Designing a minibinder against bacterial uroporphyrinogen-III C-methyltransferase

This site on uroporphyrinogen-III C-methyltransferase mixes flexible arginines and lysines with aromatic and aliphatic side chains. Charged groups are comfortable in water, so a binder must repay the cost of covering them.

Target sequence: MSKPVQLMRVYDAQPPFSSPTFLVDRLWPRGIAKSRLPGVVWLKDVAPGHELRRWFHANPVQWETFVGMYRAELSQHTEWRPLVALLRQPQPITLLYGSRDTERNHAMVLRDFLMEQVALSECE

Starting 65-residue binder: SNEAMLAFQQELIQKVKDGKISEPEIDDPDFVFDLLKARFPKMSNRKLEDQVHAFYDLYDAAMAQ

In silico complex, binder last:
């Protein structure tokens, strides 16, 4: 079965994009012209806040703390709700991120949070 | 103002061309953010984030020449 949320480094992304695709970085990635991302929506407001992002960059071994802090930020905002609405449809979405760490990055935390919100909305 | 922001961004580009700011430094979005924040301390972080993106559009166009 296809995964409902697909994660890809923005530097690996190549158009055309077959699913709704969102860039979830706070700052626009260096070296990526907008013309390379046709139809991609920049959702910077779902990304970790400026201070949290810089703190995690300086403290990468503190993954569990970052996860907790980022999830707390997401719980205080509603900017991710359109993504939940899309995920209730039988189509995948793609989240693009800039981090070089494909195993411990904010897009993974966002994916897990979104899937939890979808599950909660379906149990009501 | 937009005029002051554009003038400052062009000043940064000239400093790169003059070798006063290195390419590794200017390629770091946090370095650029910090410079913009220092110059425009009352501007919100959200607006500064947009200006970092605008700066790189300007910079990339200028350096392609």
């Amino acid at each position: 079965m296809s995964k409902p949320v697909q994660l890809m480094r923005v530097y690996d992304a190549q158009p055309p994009f077959s699913s709704p695709t969102f860039l979830v970085d706070r700052l626009w990635p260096r070296g990526i012209a907008k013309s390379r991302l046709p139809g991609v929506v920049w959702l910077k407001d779902v990304a970790p806040g400026h201070e949290l992002r810089r703190w995690f960059h300086a403290n990468p071994v503190q993954w569990e703390t970052f996860v907790g802090m980022y999830r707390a930020e997401l719980s205080q905002h509603t900017e991710w709700r359109p993504l939940v609405a899309l995920l209730r449809q039988p189509q995948p979405i793609t989240l693009l991120y800039g981090s070089r760490d494909t195993e411990r990055n904010h897009a993974m935390v966002l994916r897990d949070f979104l899937m939890e919100q979808v599950a909660l909305s379906e149990c009501e | 103002s937009n005029e002051a922001m554009l003038a400052f961004q062009q000043e940064l580009i000239q400093k790169v061309k003059d070798g006063k700011i290195s390419e590794p430094e200017i390629d770091d979005p946090d370095f650029v953010f910090d410079l913009l924040k220092a110059r425009f301390p009352k501007m919100s972080n959200r607006k500064l984030e947009d200006q970092v993106h605008a700066f790189y559009d300007l910079y990339d166009a200028a350096m392609a020449q």

Every structure and outcome here reflects a prediction of the interface, not a laboratory measurement. Each candidate mutates the best design so far.

The first candidate is D30W+E49W. Binder Asp30, in helix 3, forms a salt bridge with target Arg53 and rests against Arg54; binder Glu49, in helix 4, pairs with target Arg26 and touches Leu27. The candidate ranks lower. It has no reliable placement on the target, perhaps because bulky rings cannot replace charge pairs.

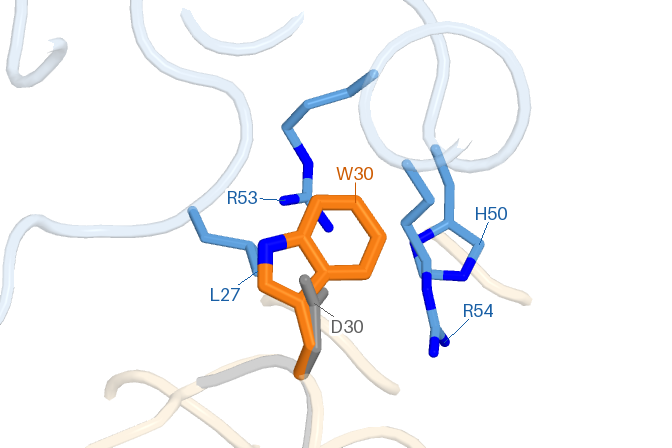
D30W overlaid on the earlier pose near target Arg53 and Arg54, with the old side chain gray, the new one orange and target residues blue. In every panel, a dashed line is a polar contact in that particular model; some don't hold up in repeat predictions, and the text doesn't count them.

D30K+F33H changes the same aspartate along with binder Phe33, which lies against target His50. The calculation disfavors the pair. No dependable pose emerges; a lysine facing arginines is a plausible cause, though the more polar ring may contribute.

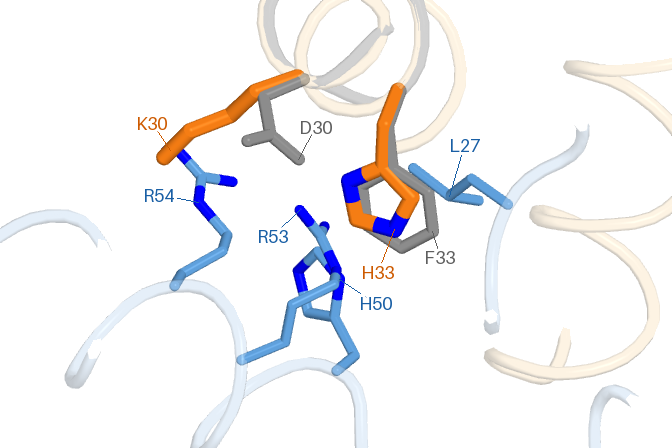
D30K+F33H overlaid on the earlier pose near target His50, Arg53 and Arg54.

In D27P+F33Y+D50T+D60N, Phe33 changes alongside binder Asp27 and Asp60, which pair with target Arg30, and binder Asp50, which pairs with target Lys44. The set is predicted to be harmful. The binder's placement becomes uncertain, possibly through loss of negative charge.

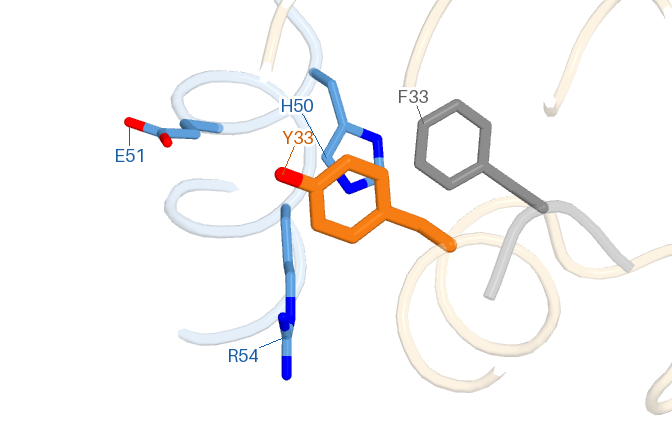
F33Y beside target His50, Glu51 and Arg54.

R46K replaces an arginine that pairs with target Asp45 and hydrogen-bonds to the backbone of target Lys44, close to that residue's positive charge. The mutation is predicted to be harmless but no improvement, and the starting design stays. Lysine keeps both bonds and avoids the like charge, while binder Glu49 gains a salt bridge to target Lys44 but approaches the acidic Asp45. These effects may cancel.

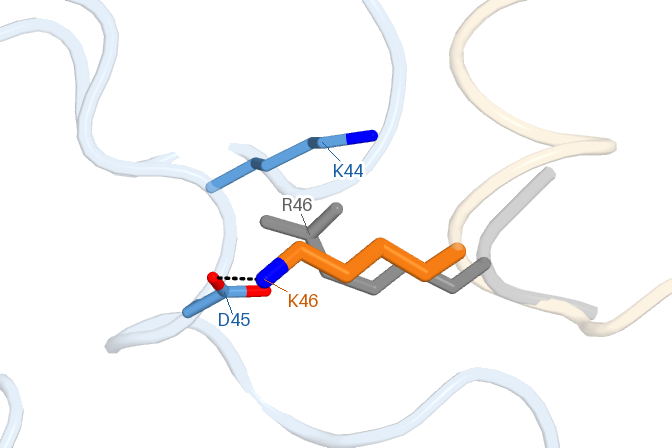
R46K beside target Lys44 and Asp45.

H53E alters a helix 4 histidine that sits against target Trp28 and Trp42. It is predicted to stabilize the complex and is carried forward. Glutamate keeps only the Trp42 contact, and binder Arg46 loses its backbone hydrogen bond and nears target Arg26. These contacts do not explain the gain, which may come from general attraction to a positive surface.

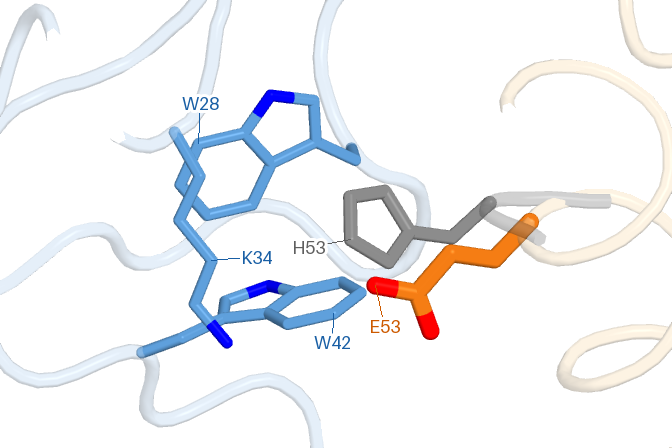
H53E among target Trp28, Lys34 and Trp42.

Next comes D30N+E49L+E53L+Y56R. Binder Asp30 now pairs with both Arg53 and Arg54 of the target, while binder Glu49, Glu53 and Tyr56 meet target Arg26, Trp42 and Arg30, respectively. The candidate ranks far lower. It cannot be placed with confidence, probably because it sheds acids and adds a positive charge near arginines.

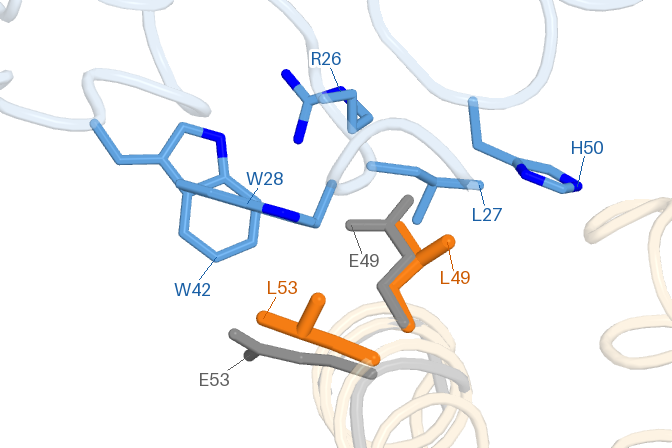
E49L+E53L overlaid on the earlier pose near target Arg26, Leu27, Trp28 and Trp42.

P29F+D34P+E49K+Y56M changes binder Glu49 and Tyr56 again, plus Pro29, which touches target Leu27 and Arg30, and binder Asp34, which pairs with target Arg54. The calculation strongly disfavors it. With no trustworthy pose, charge reversal at position 49 and a proline within helix 3 are both suspects.

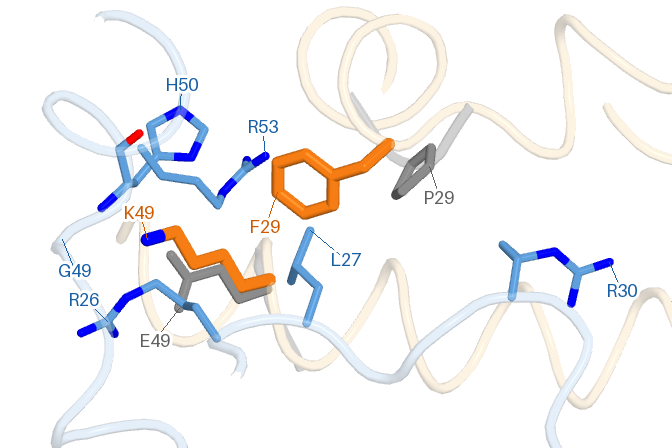
P29F+E49K overlaid on the earlier pose near target Arg26, Leu27 and Arg30.

E49L+E53R replaces the binder glutamates that contact target Arg26, Leu27 and Trp42. It is predicted to destabilize the complex greatly. No clear binding arrangement remains, which fits a need for negative charge on this face of helix 4.

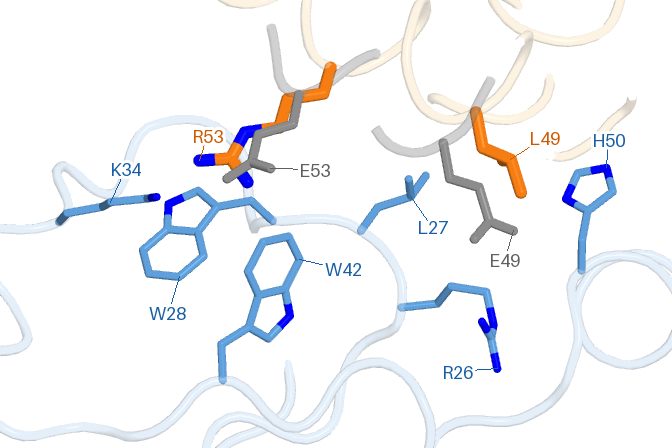
E49L+E53R near target Arg26, Leu27, Lys34 and Trp42.

E23K reverses a helix 2 charge that has no consistent contact with the target. The ranking is about unchanged, and the mutation is not kept. Lysine also finds no partner, suggesting that charge matters less away from the interface.

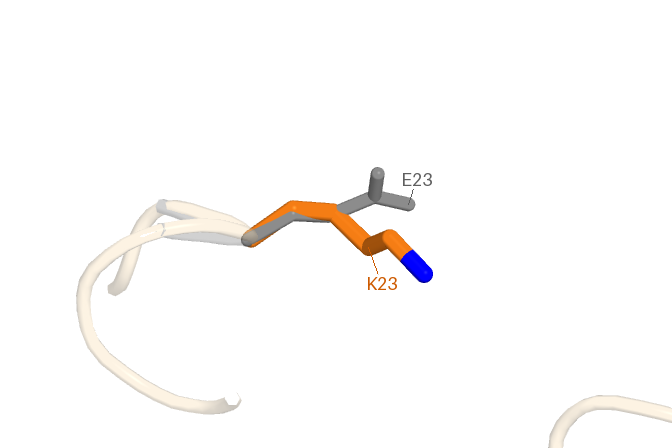
E23K, with no target residue close enough to draw.

P29Q+K37H replaces the proline lying against target Leu27 and Arg30, and a helix 3 lysine without a lasting target contact. The pair is favored by the calculation and gives the best design so far. Binder Gln29 keeps the packing and hydrogen-bonds to the backbone of target Trp28, while binder Glu53 gains a salt bridge to target Lys34. Those bonds may help, but binder His37, though it has no steady partner, could share the credit.

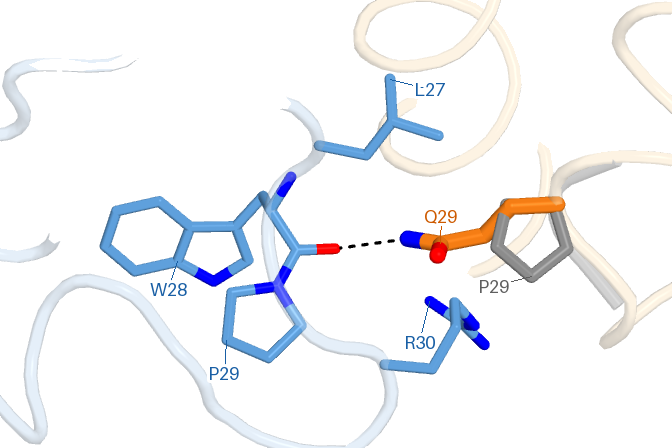
P29Q beside target Leu27, Trp28 and Arg30.

D30A+N45A+R46N+E49D alters binder Asp30, Arg46 and Glu49, the respective partners of target Arg53 and Arg54, of Asp45 and of Arg26. It also changes binder Asn45, which grazes target His50 and Glu51. The set is predicted to be very harmful. On the binder, Ala30 loses contact, Asn46 only skims the surface and Ala45 touches target His50. The shorter binder Asp49 bonds to target His50 and Arg53 instead of Arg26, and binder Glu53 to the target's Trp28 backbone. The new contacts apparently cannot replace the lost salt bridges.

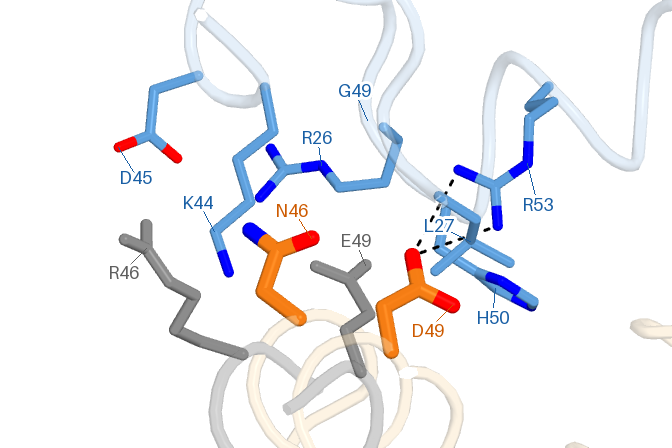
R46N+E49D near target Arg26, Asp45, His50 and Arg53.

R46F+E49Y puts rings in place of the side chains paired with target Asp45 and Arg26. It ranks much lower. Binder Phe46 has no steady partner, while binder Tyr49 keeps the packing and hydrogen-bonds to target His50 and Arg53, and binder Val52 meets target Leu27. Neutral contacts seem a poor trade for the charge pairs.

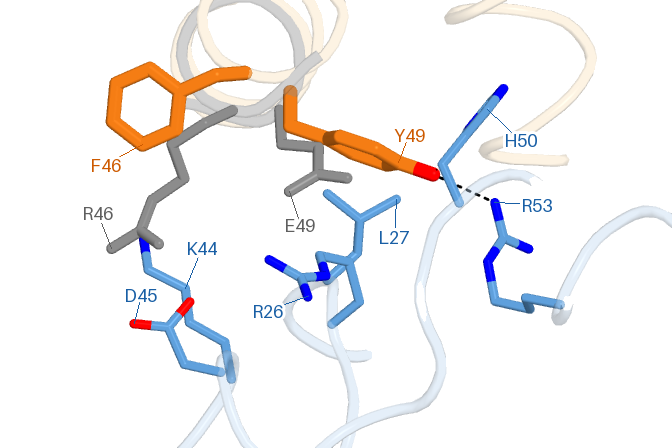
R46F+E49Y near target Arg26, Asp45, His50 and Arg53.

F33D+Y56F changes the rings resting on target His50 and Arg30. The calculation disfavors it heavily. Binder Phe56 keeps its contact, and binder Asp33 pairs with target Arg53 and Arg54, but binder Asp30 and Asp34 lose their bridges to that Arg54 and meet target His57. The added acid may compete with its neighbors while giving up useful packing, although the missing tyrosine hydroxyl could also matter.

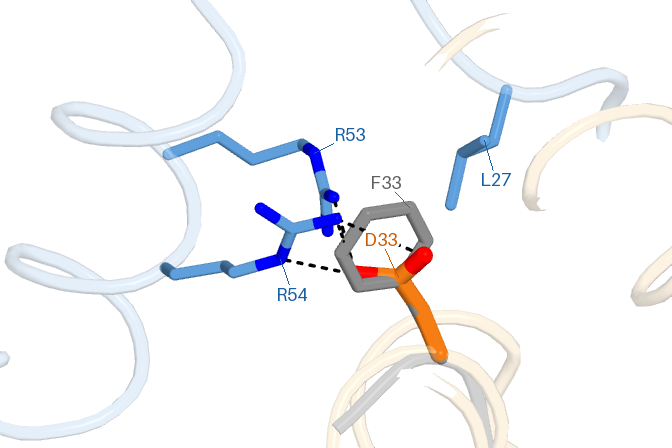
F33D near target Leu27, Arg53 and Arg54, with the old binder overlaid on the new pose.

E49G removes the side chain that pairs with target Arg26 and lies against Leu27. This mutation alone is predicted to destabilize the complex severely. The binder no longer has a reliable position. Glycine gives up charge and packing and tends to loosen helices, so any of these could be responsible.

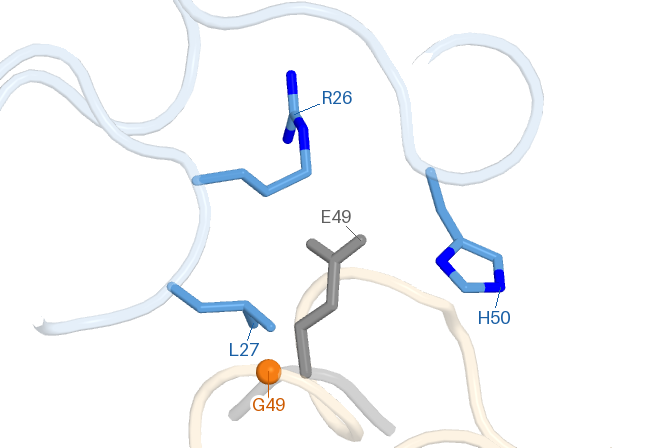
E49G beside target Arg26, Leu27 and His50.

Q29H+E49R changes that same glutamate and the glutamine bonded to the target's Trp28 backbone. The candidate ranks far lower. Its pose is unresolved; repulsion from target Arg26 is plausible, but the histidine's share is unknown.

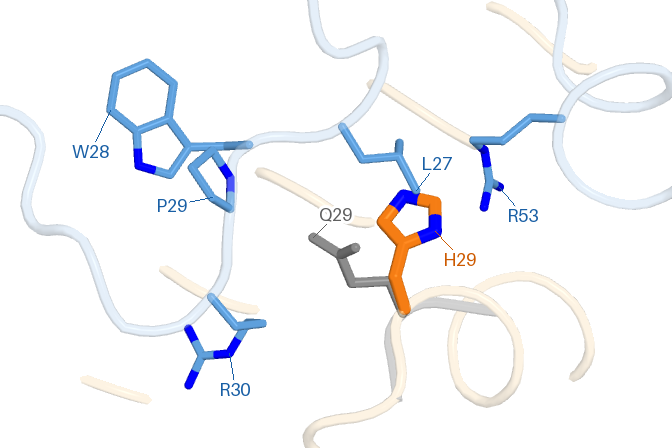
Q29H overlaid on the earlier pose near target Leu27, Trp28 and Arg30.

E3D+Q9K+D28Q+Q29P changes two helix 1 residues and a loop residue, none in steady contact with the target, and returns binder Gln29, the partner of target Trp28, to proline. The candidate ranks higher and is kept. Proline loses the hydrogen bond but still touches target Leu27 and Arg30. Binder Glu49 switches its salt bridge from target Arg26 to Lys44, binder Asp30 leaves target Arg54 to lie against Arg53, and binder Asp34 now pairs with both arginines. The cause of the gain is unclear, but the glutamine's hydrogen bond appears dispensable.

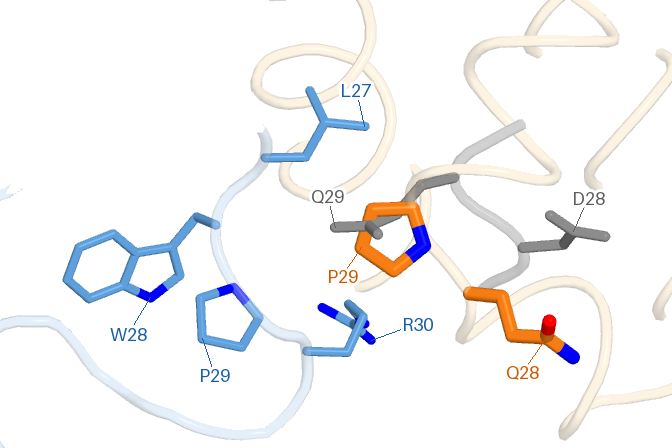
D28Q+Q29P near target Leu27, Trp28 and Arg30.

That candidate is the best overall. It carries E3D+Q9K+D28Q+K37H+H53E, ranks far higher than the start and has a confidently predicted interface.

Final sequence: SNDAMLAFKQELIQKVKDGKISEPEIDQPDFVFDLLHARFPKMSNRKLEDQVEAFYDLYDAAMAQ

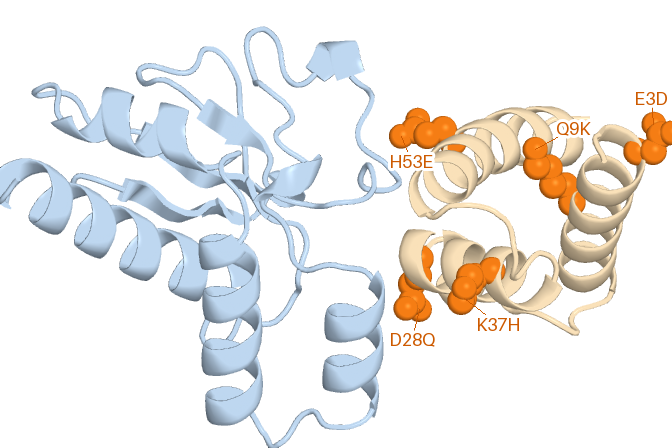
The final complex, with the target pale blue, the binder pale orange and side chains that differ from the start as orange spheres.

The predictions favor a binder with acids placed to meet the target's basic side chains. The clearest cases are binder Glu49, which ends up paired with target Lys44, packed against Arg26 and Leu27 and hydrogen-bonded to His50, and binder Glu53, which reaches target Lys34. Binder Asp30 and Asp34 cover target Arg53 and Arg54, and binder Asp27 and Asp60 hold target Arg30, although these were changed only in combinations.

Around the acids, the favored design keeps rings for packing: binder Pro29 on target Leu27 and Arg30, binder Phe33 on target Leu27 and His50, and binder Tyr56 on target Arg30. Either arginine or lysine suits binder position 46, opposite target Asp45. The predictions argue against replacing binder Glu49, neutralizing or reversing the interface acids, or exchanging salt bridges for bulky aromatics, and more tentatively against crowding in another acid at binder position 33.